Minibinder variants against a phage head-tail connector protein

A loop phenylalanine, flanked by helices bearing leucine and isoleucine, marks this site on the phage gp6-like head-tail connector protein from Paracoccus. The binder is a helical miniprotein of 75 residues. All structures and binding effects here are computed predictions, with no experiment behind them.

Target sequence: MKVLTDIVGLPISASELIDHIPFDPEAAPKLQALIEAAVSVVETATNRPMMRREVEIELPACGWSLFWLPCAPVIALRDAEGAELISGFNEPRIRRGTYAGETIIAEVGYEHRDRIPRQMRQAVILLVKEWLETEISVGERYDAPVLSFGFHRLIKQVKYTRPQVLC

Starting binder, the first lead: SERRRILRRLKKEILDIIEELEQKYPDPEMEFYFNLVKEQVKDADESSIPTLERLLKQFRKHLERKKREYEEANQ

A model of the two together, with the target as the first chain:
């Protein structure tokens, strides 16, 4: 799945961050990077893009009439004449119909950040807080965050799991 | 009410400090953080007063440190 558009904004408000995480000006250079990393970790762990984006999705080469999409929610298909998007919010899938393309473009994510599940927003806050407390420095162990039991509990509640379907 | 007056005062004091920091001690690495605090101040209500009091104390301390550093560098 290839992201085609820039992702604009944050999935959480300033008050959600500042009220729950003790920020000070000396932490400012590291904070942006930690937030961006936490968002990426949560999106990967849930298979749920938060802020809206367009993605290019590879379709099976052969023998399909129904294809379960790799992430949720899916807002719309682009340039997909003949194909039908089914259950985009919950269990997104494409009915092929007459569509012959090898890839398809879709808009994915939540239409507004208030629609993003609170568990995902809380998971971002939890990760940033834990990483700040462990004093992760730039260039040391930035890419190896500690994932707590609380984080896994939040993710499990909202994770999109793609049904396993044979071609 | 008194809580609304406290809230307005805290918002103004924080924003005034940020403005002084941006004008006198510009720092591109602080831009993200200052924008985040400005957004918090815009959306803050009376339940945010303890958070704003903590922020104000931290911003006062930071501003005083920048003033000292600037004066020492220009001696």
């Amino acid at each position: 799945m290839k992201v085609l558009t820039d992702i604009v904004g944050l999935p959480i408000s300033a008050s959600e961050l500042i009220d729950h995480i003790p920020f000070d000006p000396e932490a400012a250079p590291k904070l942006q990077a930690l937030i961006e990393a936490a968002v990426s970790v949560v999106e990967t762990a849930t298979n749920r893009p938060m802020m809206r984006r367009e993605v290019e999705i590879e379709l099976p080469a052969c023998g399909w009439s129904l294809f379960w999409l790799p992430c949720a929610p899916v807002i719309a298909l682009r340039d997909a004449e003949g194909a039908e998007l089914i259950s985009g919010f919950n269990e997104p899938r494409i009915r092929r119909g007459t569509y012959a393309g090898e890839t398809i473009i879709a808009e994915v994510g939540y239409e507004h950040r208030d629609r993003i599940p609170r568990q995902m927003r809380q998971a971002v806050i939890l990760l940033v807080k834990e990483w700040l407390e462990t004093e992760i420095s730039v260039g040391e162990r930035y890419d190896a965050p500690v994932l707590s039991f609380g984080f896994h509990r939040l993710i499990k509640q909202v994770k999109y799991t793609r049904p396993q379907v044979l071609c | 009410s008194e809580r609304r007056r406290i809230l307005r005062r805290l918002k103004k004091e924080i924003l005034d400090i940020i403005e002084e920091l941006e004008q006198k001690y510009p720092d591109p690495e602080m831009e993200f953080y200052f924008n985040l605090v400005k957004e918090q101040v815009k959306d803050a209500d009376e339940s945010s007063i303890p958070t704003l009091e903590r922020l104000l104390k931290q911003f006062r301390k930071h501003l005083e440190r920048k003033k000292r550093e600037y004066e020492e560098a220009n001696q």

The first variant is F32E. Binder F32, in helix 2, rests against target L10, L31, Q32 and I35. The replacement is predicted to weaken binding. No reliable pose emerges, but a charge probably suits this largely nonpolar patch poorly.

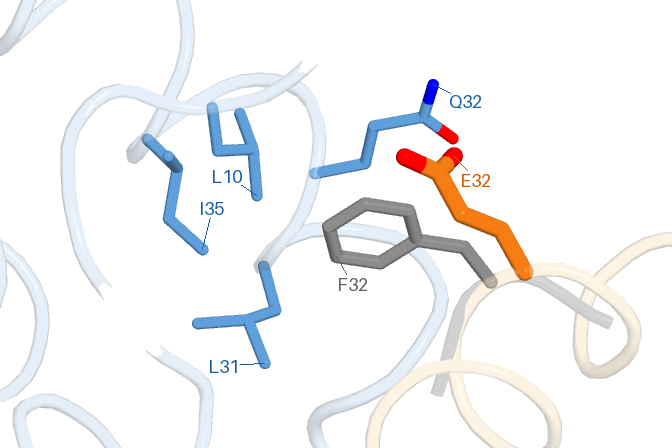
F32E laid onto the earlier pose, with the old side chain gray, the new one orange and target L10, L31, Q32 and I35 blue. Throughout, dashed lines are the polar contacts of just the one model drawn; some don't hold up in repeat predictions, and the text doesn't count them.

F32S takes the same ring away from the same patch. This variant is less likely to bind, by the model. Its placement is also uncertain. Serine is uncharged, so the loss of nonpolar bulk may be the shared problem.

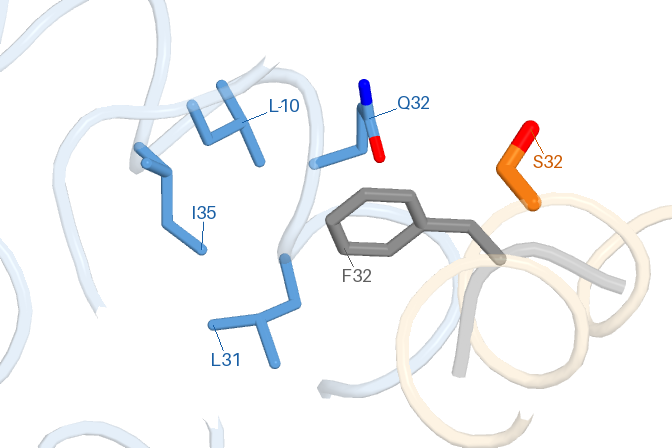
F32S beside target L10, L31, Q32 and I35.

E29V, F32Q, E39I and T51V come together. Besides the ring's contacts, binder E29 touches target P29, E39 forms a salt bridge with target R113, and T51 hydrogen-bonds to target D19. The modelled interaction gets weaker, so the starting design stays. There is no trustworthy pose; another polar residue at binder position 32 is a plausible cause, though not an isolated one.

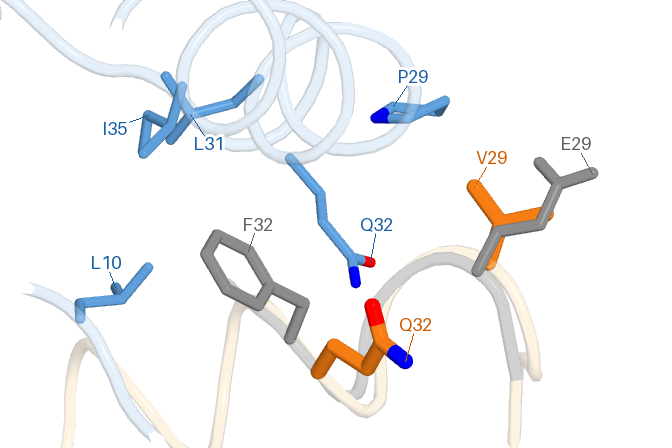
F32Q and E29V laid onto the earlier pose, near target L10, P29, L31, Q32 and I35.

E29S and Q40D both alter helix 2. Binder E29 touches target P29, while Q40 lies against target I18 and hydrogen-bonds to D19 and the S15 backbone. The pair is predicted to strengthen binding greatly, and this becomes the current lead. Binder S29 keeps the proline contact, and D40 sits against target A14, S15 and I18. Shorter side chains may seat the helix better, but with hydrogen bonds lost, the contacts do not explain so large a gain.

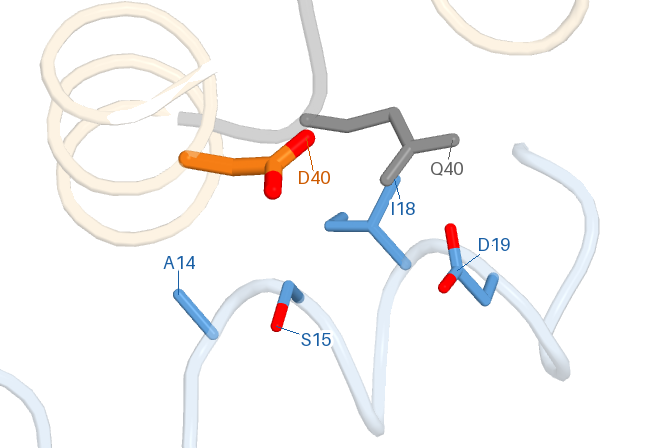
Q40D beside target A14, S15, I18 and D19.

The next variant combines S29R, E39M, L55M and F59Y. Binder S29, E39 and L55 touch target P29, A14 and I18 respectively; F59 has no steady partner. Predicted binding is about the same, and the current lead stays. In a shifted pose, R29 reaches target E26, M55 meets target A14 and Y59 meets target F23, while M39 only grazes target R113. Contacts lost by binder M30 and D40 may offset these additions.

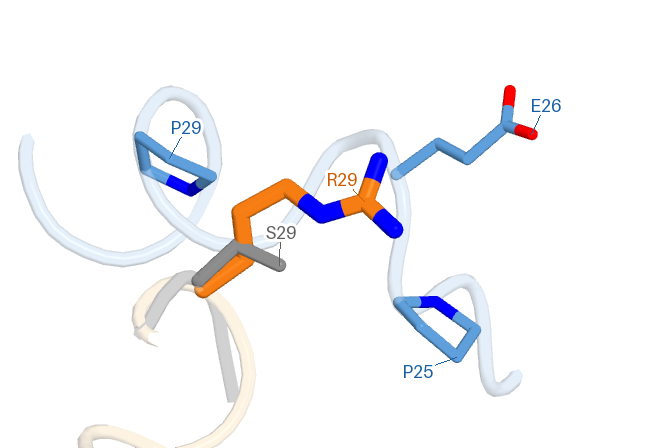
S29R near target P25, E26 and P29, with the old binder laid onto the new pose.

F32W and Y33F change neighbouring rings. Binder F32 occupies its original patch, and Y33 touches target I18, F23, A28 and L31. Together the replacements are predicted to impair binding. The pose moves: W32 hydrogen-bonds to the target A28 backbone but misses L31, and F33 retains only target F23. Thinner nonpolar packing in this setting may outweigh the new bond.

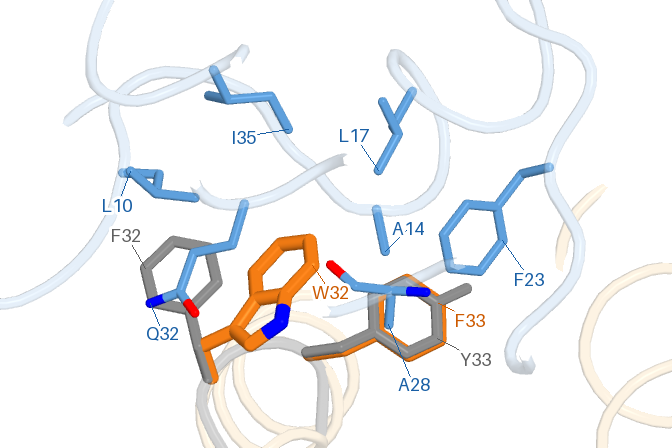
F32W and Y33F near target L10, F23, A28, Q32 and I35, with the old binder laid onto the new pose.

D40Y replaces the aspartate lying against target A14, S15 and I18. The modelled interaction gets stronger, making this the current lead. Tyrosine keeps those contacts and hydrogen-bonds to target D19. In this pose, a neutral donor probably suits that acidic neighbour better than another carboxylate.

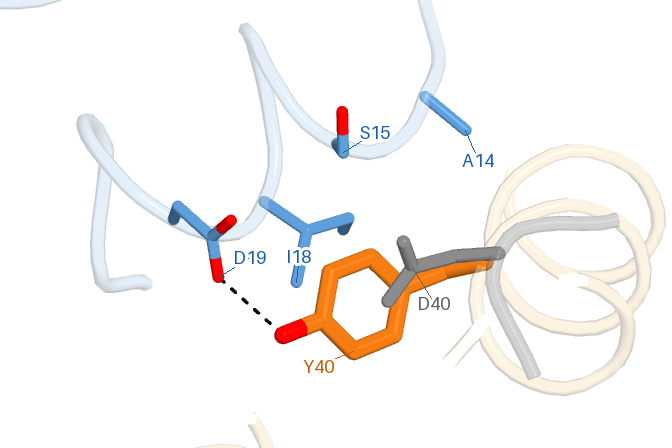
D40Y beside target A14, S15, I18 and D19.

F32W, V37A, T51A and Q58F follow. Binder F32 still fills its patch, V37 and T51 brush target I18, and Q58 hydrogen-bonds to the target F23 backbone. By the model, this variant is more likely to bind, and all four replacements carry forward. W32 hydrogen-bonds to target Q32, F58 covers target F23, D24 and P25, and the alanines make little contact. The larger contact surfaces of the new rings may help, though no replacement can be credited alone.

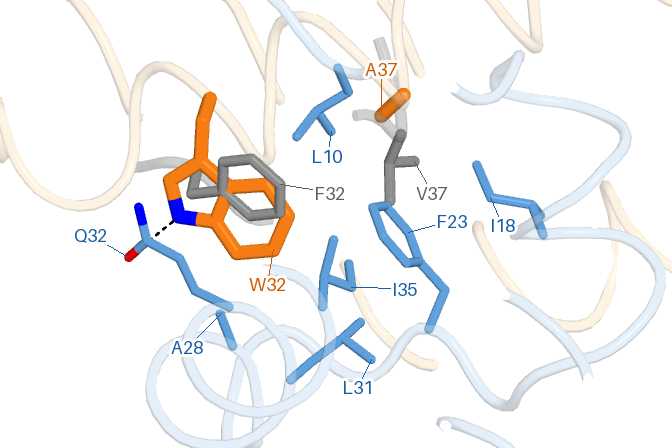
F32W and V37A among target I18, F23, A28, L31 and Q32.

Next come I18V, Y33F, Y40D and R60K. Binder Y33 lies along the target loop, bonding to its F23 backbone, and Y40 bonds to target D19. Binder I18 and R60 have no lasting partner on the target. The set is predicted to improve binding and gives the new lead.

The pose shifts, placing F33 against target A14, L17, I18 and F23. Binder D40 now hydrogen-bonds to target S15 and the A14 and S15 backbone, and forms a salt bridge with target R113. Binder V18 and K60 remain off the interface. Aspartate suits the free backbone amides at the start of a helix, which may help here. Earlier, F33 was part of a rejected pair and D40 gave way to tyrosine, so their value seems to depend on their neighbours and the pose.

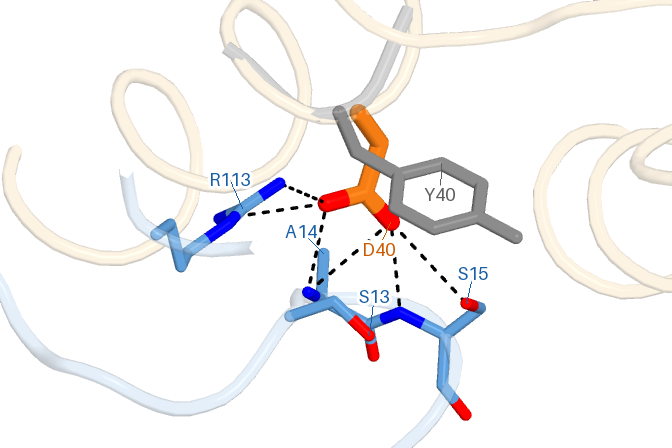
Y40D near target S13, A14, S15 and R113, with the old binder laid onto the new pose.

M30Y, E39Q, D43E and F58V span helices 2 and 3. Binder M30 touches target F23, P25 and A28, and F58 touches target I18 and F23. Binder E39 grazes target R113, with which D43 pairs. The modelled interaction weakens. Y30 bonds to the target P25 backbone but leaves F23, Q39 meets target R113, and E43 and V58 keep their predecessors' partners. A rigid tyrosine may fit the loop less well than methionine, though the four effects cannot be separated.

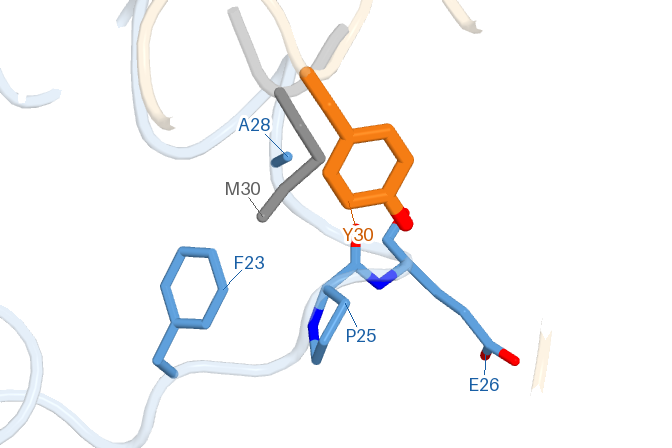
M30Y beside target F23, P25, E26 and A28.

Another variant carries A37G, L55I, R65H and E69D. Binder A37 grazes target A14, L55 rests on target A14 and I18, R65 skims the target loop, and E69 sits near the like charge of target E26. Predicted binding is essentially unchanged, and none is kept. G37 still grazes target A14, I55 moves to target S15, and H65 and D69 make no steady contact. Relief of repulsion may balance lost packing.

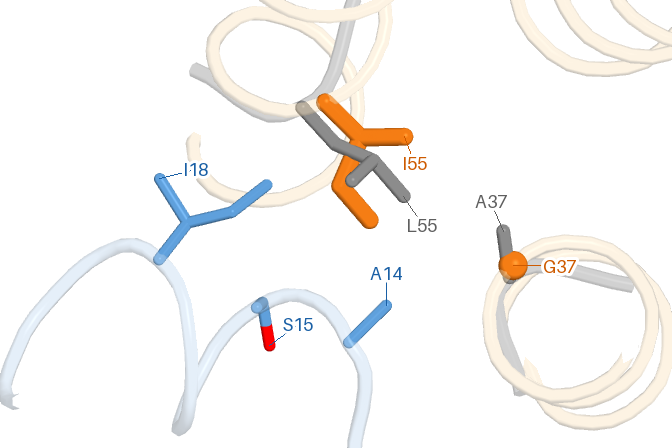
L55I and A37G near target A14, S15 and I18.

D43N neutralizes a binder residue that forms a salt bridge with target R113. The variant is about as likely to bind, by the model, and D43 stays. Asparagine scarcely reaches the arginine, suggesting that this bridge adds little, perhaps because binder D40 also pairs there.

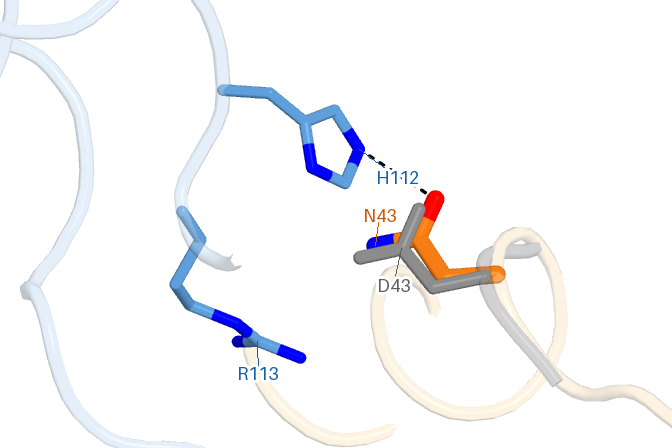
D43N beside target H112 and R113.

L36G and R54F are paired next. Binder L36, in helix 2, rests on target L10 and A14, while R54, in helix 3, forms a salt bridge with target D19. The pair is predicted to weaken binding sharply. G36 hardly reaches target A14, F54 lies against target I18 and D19 without the bridge, and binder L55 loses target I18. A gap in the packing, a helix loosened by glycine and the missing charge pair could each contribute.

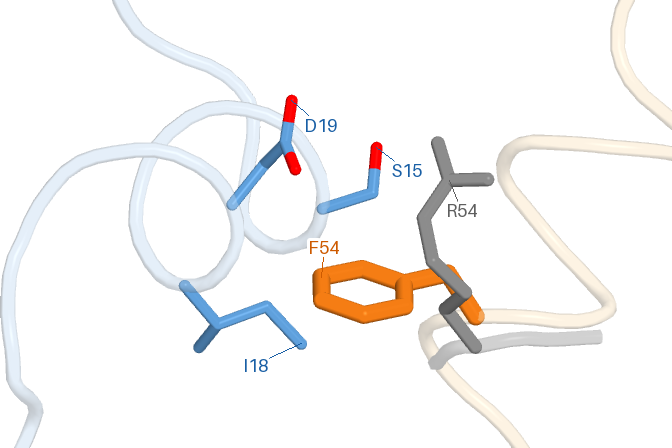
R54F beside target S15, I18 and D19.

A51S adds a hydroxyl to a helix 3 residue that only brushes target S15. The modelled interaction holds steady, leaving the current lead in place. Serine makes the same faint contact, as might be expected at the rim.

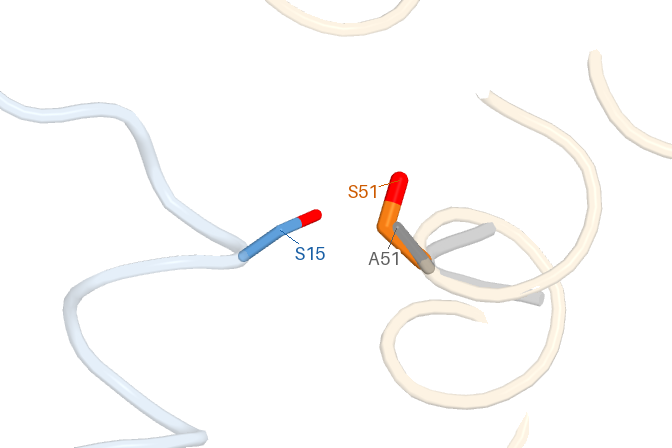
A51S beside target S15.

F58M replaces the ring resting on target I18 and F23 with a flexible chain. Predicted binding stays about level, and F58 remains. Methionine merely skims target I18, so the contacts do not explain the tolerance; the ring may be dispensable in this pose.

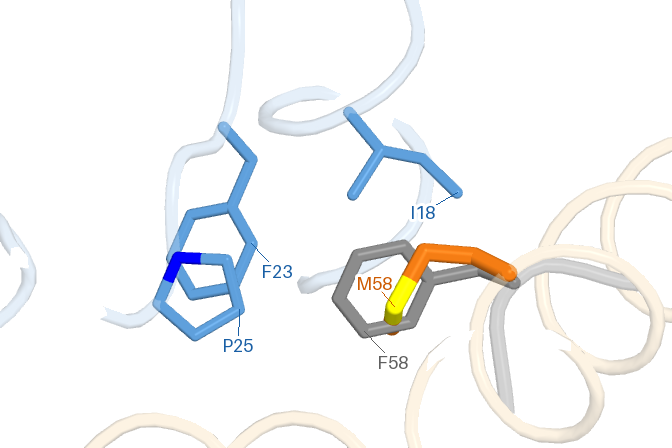
F58M near target I18, F23 and P25.

M30Y, L36M, R65L and E69W come as a set. Binder M30 touches target F23, P25 and A28, L36 rests on target L10 and A14, and R65 and E69 lie near target E26. The modelled interaction gets much weaker. Y30 keeps the methionine's partners, M36 leaves target L10 to lie along I12, S13 and A14, and L65 and W69 find no steady partner. Both large losses involve binder L36, which suggests that its fit matters, although it is never replaced alone.

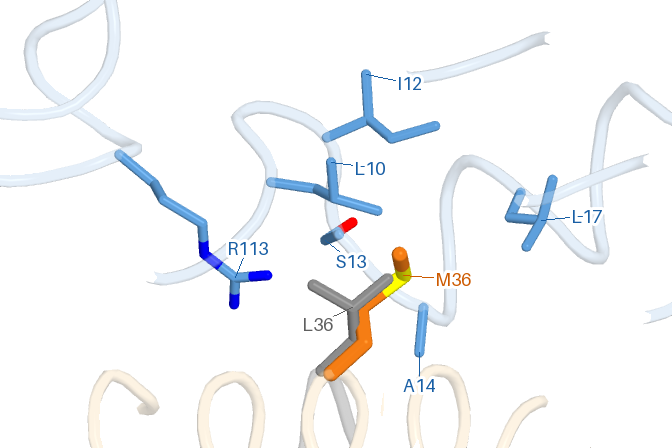
L36M among target L10, I12, S13, A14, L17 and R113.

The best design overall is the lead reached with I18V, Y33F, Y40D and R60K. It differs from the start by I18V, E29S, F32W, Y33F, V37A, Q40D, T51A, Q58F and R60K. By the model, it is far more likely to bind than the start, and its interface is predicted with confidence.

Final binder: SERRRILRRLKKEILDIVEELEQKYPDPSMEWFFNLAKEDVKDADESSIPALERLLKFFKKHLERKKREYEEANQ

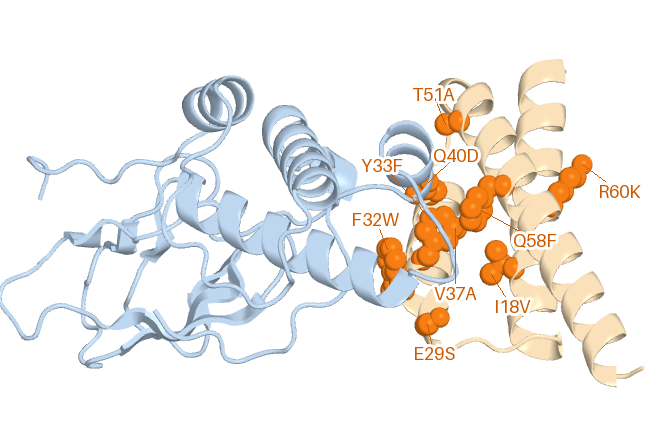
The final complex, with the target pale blue, the binder pale orange and side chains that differ from the start as orange spheres.

The predictions favor a nonpolar face on binder helix 2. Position 32 wants a large aromatic against target L10, L31 and I35. In the final pose, phenylalanine at 33 covers target L17, I18 and F23, leucine at 36 meets target L10 and A14, and methionine at 30 follows the loop, though these three preferences come from combined replacements. Position 40 favors a hydrogen-bonding side chain matched to the pose: tyrosine toward target D19, or aspartate toward target A14, S15 and R113. Binder R54 seems worth keeping opposite target D19, while positions 43, 51 and 58 tolerate the single replacements tried. The predictions argue against small or polar residues at binder position 32 and, less directly, against tyrosine at 30 or giving up leucine at 36.